A lone tryptophan sits on a helix of the Melbournevirus histone doublet miniH2B-H2A, among leucines and polar side chains. This protein is the target for a nanobody. Every verdict on binding here comes from scoring modelled complexes, so structures and outcomes alike are computed, not measured.

Target: MDRVGKYGLFIKRISPKDADITKESLETVNNMLVFLAEKLTKQANIIIDQKTLRHDAFLWLLTDIQGELGKHSQDFANSVLYGEKELVFPTKRTENLMRKNTCLRISQSAVKTLTAILEYFCGQIMEASFSQAKKSKRKRIRPIDIEAAISQDKELHSMFGKGVISGR

Starting nanobody, numbered sequentially along its chain: EVQLVESGGGLVQPGGSLTLSCAASGFTFSSYFMAWYRQAPGKKRELVAGIGSAGRTAYMDSVKGRFTISRDNAKNSVYLQMNSLRAEDTAVYYCAAGLLSFDSNVFYWGQGTLVTVSS

Predicted starting complex, target first:
């Protein structure tokens, strides 16, 4: 239960204090984060005409995410880059995912920035999912709560509504 | 047909200012990420500044505080205000438009406008 995929342990660490989560839900959130990391790395590779992926590519990608999700993820990533906040999520596992999705060199600033984006998105997914579980008077997040959170949040739905939920 | 037409390039002394403009047509401008790239002689193109459809901006580190990107959706135009220019800013500047979607590799490029910073 404590170790699920690339981020399972860390998903639990950043979850709301009172929340519990099923193993299946940890797998779902982990798969959403892996999808996001791979998608953003591939998009960064398209928009960069350089030998090295740097943090600015990922900050660029965030400028086109609508609403508070885009703004706050960019703010958090900048805070991490400039030493104002520390990451809970592991940078090495993010780096390994990036290497599978680009042939470019990968700067440590790019790894830090993408990891910060994943951590921020995870926090939002977990908060929204816990809110759904609480509507059913539960503290334990189940896959249905994640589905409901994604369906009811336009920003999360635009990022994840195309089948990632079902474990693809 | 998509067109991106840059203007405003020229010769300027170090410490000077220029404003680049890019007029866009042939696509739904307000939905696209817009950016300025530059390419110095013998180097690859690099992203200088980007502005998303919602108006949020990002800059490469070396131009932060000196350059400002903006967009005017009513005029289908994007601008780059360049202040405190340095010799290192000498490049051909390209306007670009991109759509962020799963399978999209849509990037439209302008023809470029030359900025020369020299005494």

The starting nanobody serves as the running best, although it has no reliable pose from which to read contacts. The first variant puts G52H in its CDR2 and ranks lower. The pose remains uncertain, so contacts cannot explain why.

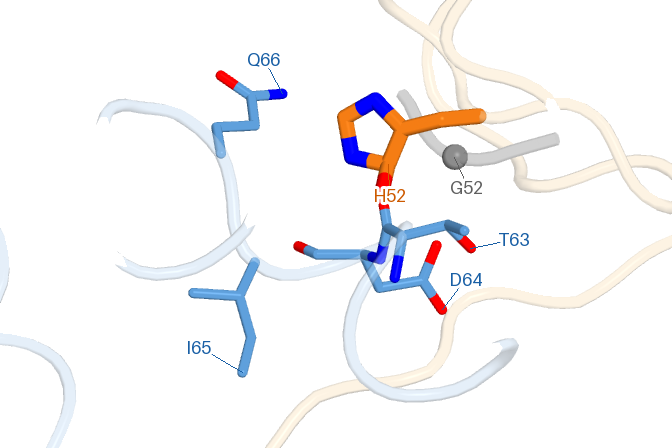
G52H near target Thr63 to Gln66, with the old residue gray, the new one orange and the target's residues blue. These views use one predicted model apiece and draw its polar contacts as dashes; the text counts only contacts that most of the models share.

F33D/R56W/Y59M adds an acid to CDR1 and removes a positive charge from CDR2. It is predicted to impair binding. No clear pose emerges, and the three effects cannot be separated.

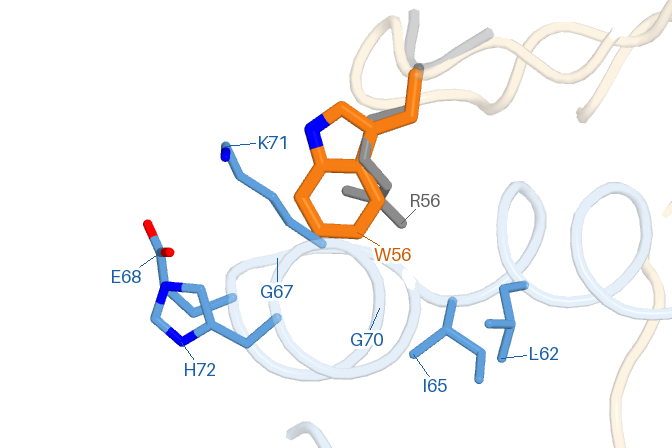
R56W near target Leu62, Ile65 and Lys71.

With F33Y/R56Y, two of those positions become tyrosine. This variant also ranks lower, and its placement is still unresolved.

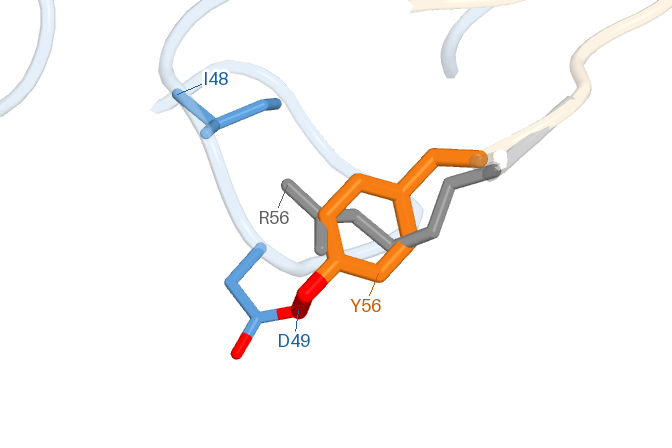
R56Y near target Ile48 and Asp49, with the old binder laid onto the new pose.

S101L trades a small polar side chain in CDR3 for a hydrophobic one. The rank hardly moves, the pose stays unsettled, and the mutation is dropped.

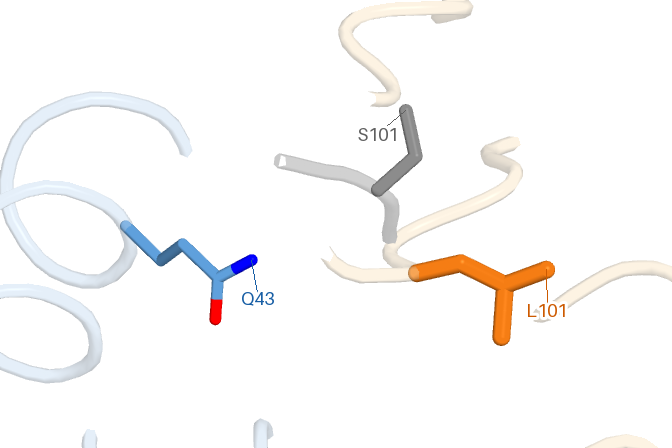
S101L near target Gln43.

F33Y/A54Y places a tyrosine in both CDR1 and CDR2. Predicted binding is about the same, again without dependable contacts, so the starting design stays.

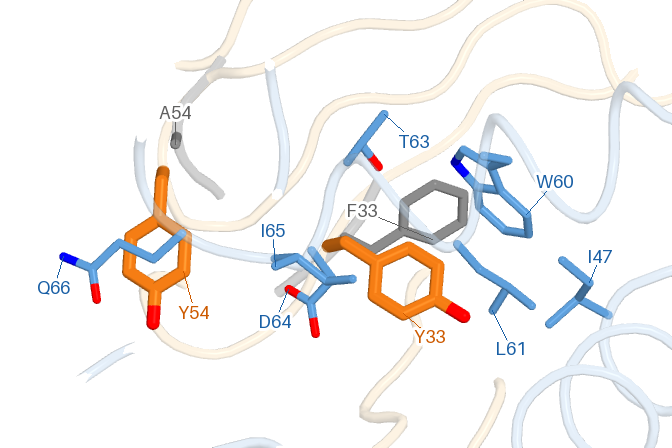
F33Y/A54Y near target Trp60, Asp64 and Gln66.

G52T/L100N enlarges a CDR2 glycine and makes a CDR3 leucine polar. The pair is predicted to diminish binding, with no trustworthy pose to suggest a cause.

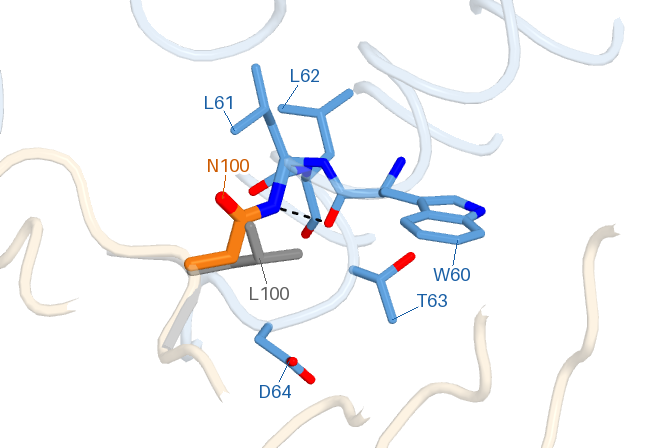
L100N near target Trp60 to Asp64, with the old binder laid onto the new pose.

G50I/L100N couples the same asparagine with a different glycine replacement. It too ranks lower and finds no firm placement. The shared L100N may be a liability, but it is never tried alone.

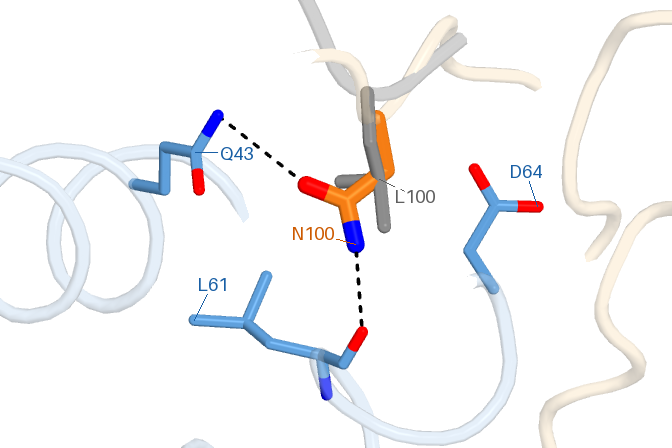
L100N near target Gln43, Leu61 and Asp64.

F33M/S53T replaces a rigid CDR1 ring with a flexible chain and adds a methyl group in CDR2. It ranks far higher and becomes the running best. In the now well-defined pose, binder Met33 lies against target Trp60, Leu61 and Asp64, while binder Thr53 hydrogen-bonds to target Asp64 and Gln66. Methionine may bend around the tryptophan in a way phenylalanine cannot, although either mutation could be responsible.

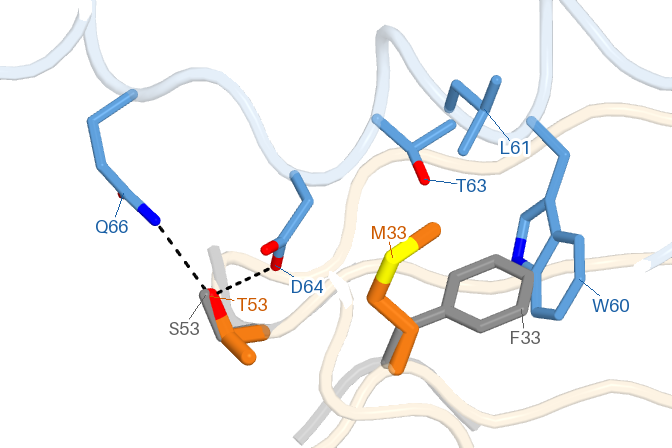
F33M/S53T near target Trp60, Leu61, Asp64 and Gln66.

M33F/F102L/F107L reverts that methionine and trims two CDR3 rings. Binder Phe102 rests on target Phe35, Lys39 and Met159, and binder Phe107 on target Ile47 and Trp60. The combination is predicted to impair binding severely and is discarded. The pose becomes uncertain again, so the binder's Thr53 cannot secure it unaided.

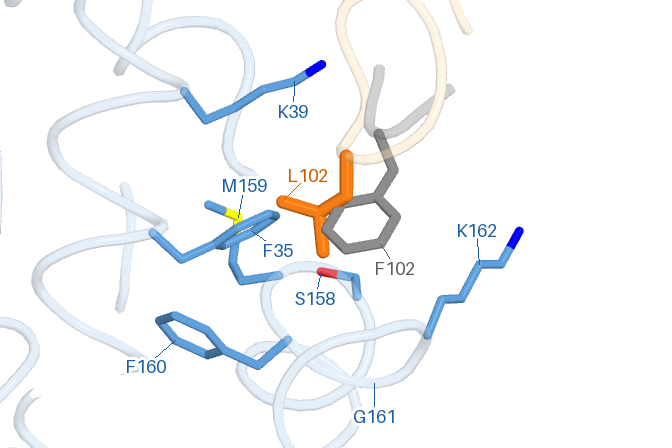
F102L near target Phe35, Lys39 and Met159.

D103P changes a CDR3 aspartate that has no lasting contact with the target. It ranks slightly higher and is carried forward. The proline finds no steady partner either, but binder Leu100 gains target Ile47 as binder Met33 loses target Leu61. Proline restricts the backbone, so the small benefit may come from loop shape.

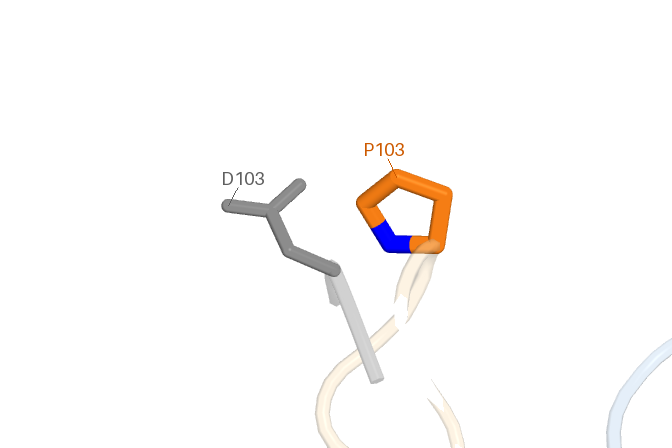
D103P, with the old binder laid onto the new pose.

G98A/S104G/N105V alters three CDR3 residues, of which only Asn105 has a steady partner, target Ile46. The variant is predicted to boost binding and takes over as the running best. Binder Ala98 reaches target Trp60, and binder Val105 spreads across target Gln43, Ile46 and Ile47, while the new glycine only grazes the surface. Binder Leu100 shifts from target Ile47 to Leu61 and Asp64. Added nonpolar packing plausibly outweighs losses elsewhere, including a backbone hydrogen bond from binder Thr53 to target Asp64.

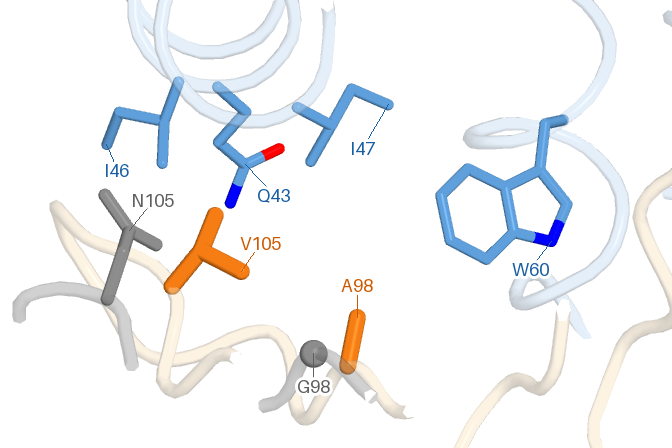
G98A/N105V near target Gln43, Ile46, Ile47 and Trp60.

L100I swaps the leucine nestled against target Gln43, Leu61 and Asp64 for its isomer. The design ranks lower, so leucine stays. Isoleucine merely brushes those residues, and binder Lys64 loses its hydrogen bond to target Tyr82. Branching closer to the backbone probably spoils the fit, despite the similar size and hydrophobicity.

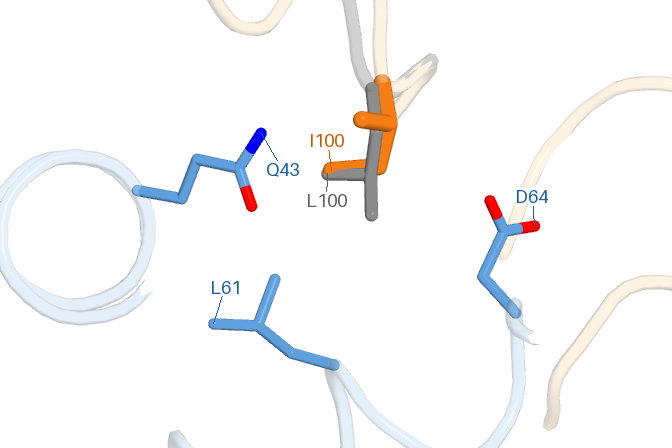
L100I near target Gln43, Leu61 and Asp64.

M33Y/A35I/G50L enlarges three binder residues around target Trp60: Met33 and Ala35 press against it, and Gly50 skims it. This variant ranks far lower and is set aside. It has no reliable pose, perhaps because the larger side chains fill the space that the tryptophan needs.

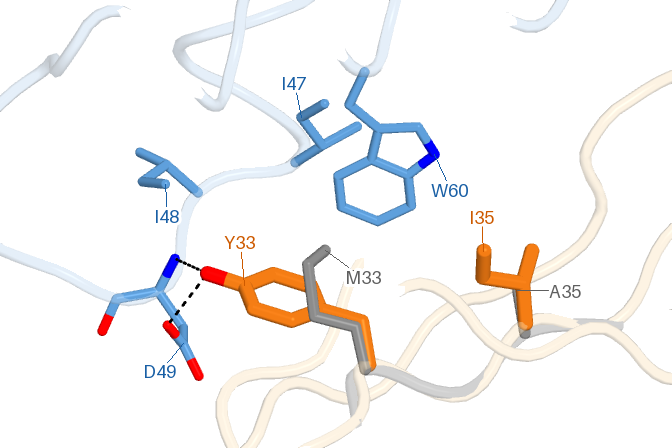
M33Y/A35I near target Ile47 and Trp60, with the old binder laid onto the new pose.

A54K/R56W changes CDR2, where the alanine lightly touches target Gln66. The arginine hydrogen-bonds to target Gln74 and to the backbone of Leu62, Thr63 and Ile65, and lies along Thr63, Gly70 and Lys71. The pair is predicted to diminish binding sharply and is not kept. The lysine meets target Gln66, and the new tryptophan contacts target Thr63, Gly67 and Lys71, bonding to the Gly67 backbone. However, the arginine's network is gone, as are hydrogen bonds from binder Thr53 and Lys64. An indole, with its single donor, probably cannot stand in for a guanidinium group.

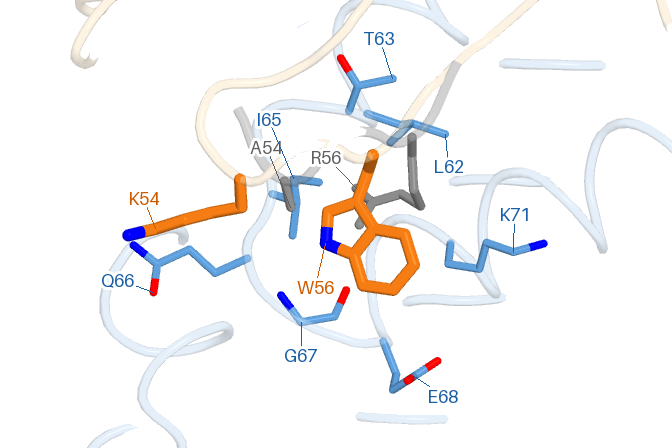
A54K/R56W near target Thr63, Gln66, Gly67 and Lys71.

F102G/V106E/F107L removes the CDR3 ring lying on target Phe35 and Lys39, puts a charge in place of a valine with no steady partner, and replaces the ring on target Ile47 and Trp60. It is predicted to improve binding and becomes the running best. The backbone of binder Gly102 hydrogen-bonds to target Gln43, and binder Pro103 settles on target Lys42. The glutamate makes no lasting contact, and the leucine just reaches target Ile46 and Ile47. Glycine may let the loop approach the helix more closely. Since both rings are dispensable here, M33F becomes the likelier cause of the drop with M33F/F102L/F107L.

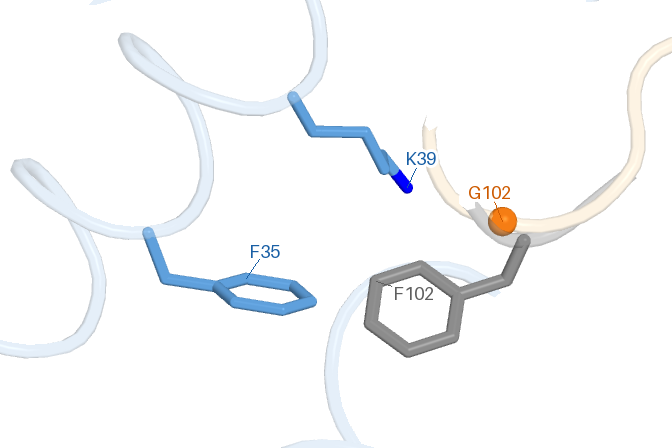
F102G near target Phe35 and Lys39.

A54G/P103S changes the alanine grazing target Gln66 and the proline on target Lys42. Predicted binding is essentially unchanged, and neither mutation is adopted. Both contacts persist, suggesting some tolerance among small residues at these positions.

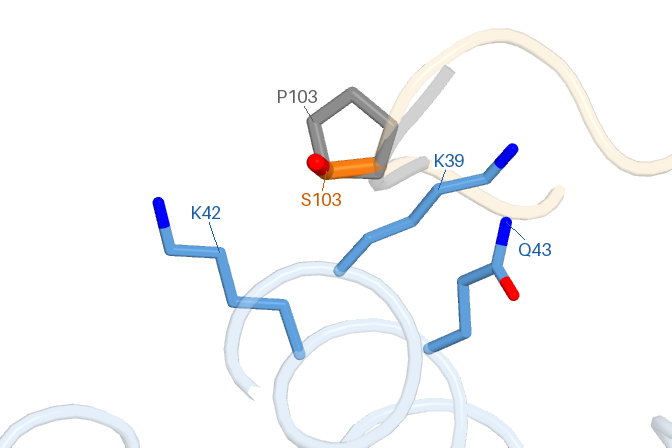
P103S near target Lys39, Lys42 and Gln43.

The best design overall carries F33M/S53T/G98A/F102G/D103P/S104G/N105V/V106E/F107L. It ranks far higher than the start and has a confidently modelled interface.

Final nanobody: EVQLVESGGGLVQPGGSLTLSCAASGFTFSSYMMAWYRQAPGKKRELVAGIGTAGRTAYMDSVKGRFTISRDNAKNSVYLQMNSLRAEDTAVYYCAAALLSGPGVELYWGQGTLVTVSS

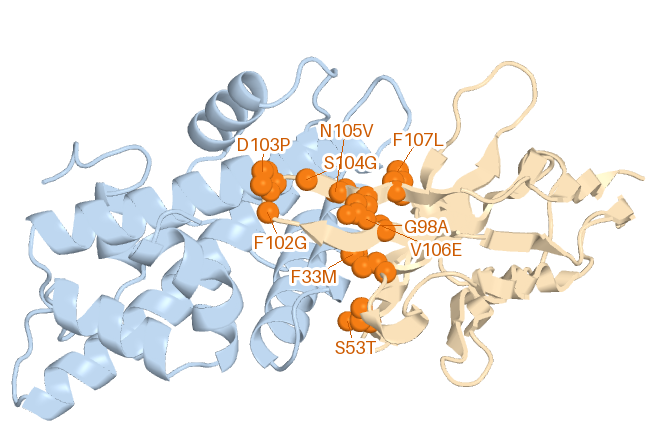
The final complex, with the target pale blue, the binder pale orange and side chains that differ from the start as orange spheres.

The predictions favor a binder that cradles target Trp60 with flexible Met33 and small Ala35, Ala58 and Ala98, backed by framework Tyr37 and Leu47. In CDR2 they favor hydrogen-bonding side chains: Thr53 for target Gln66, and Arg56 for the target's backbone and Gln74.

In CDR3, the preferred side chains are aliphatic, with Leu100 against target Leu61 and binder Val105 over target Ile46 and Ile47. Between them, binder Gly102 offers its backbone to target Gln43. The framework also contributes polar contacts, untested by mutation: its Arg45 and Glu46 form salt bridges with target Asp49 and Arg54, and its Asp61 and Lys64 hydrogen-bond to target Tyr82.

The models disfavor isoleucine at binder position 100. On the evidence of combined mutations, they also disfavor an aromatic ring at binder position 33, added bulk around target Trp60, and trading binder Arg56 for an aromatic residue.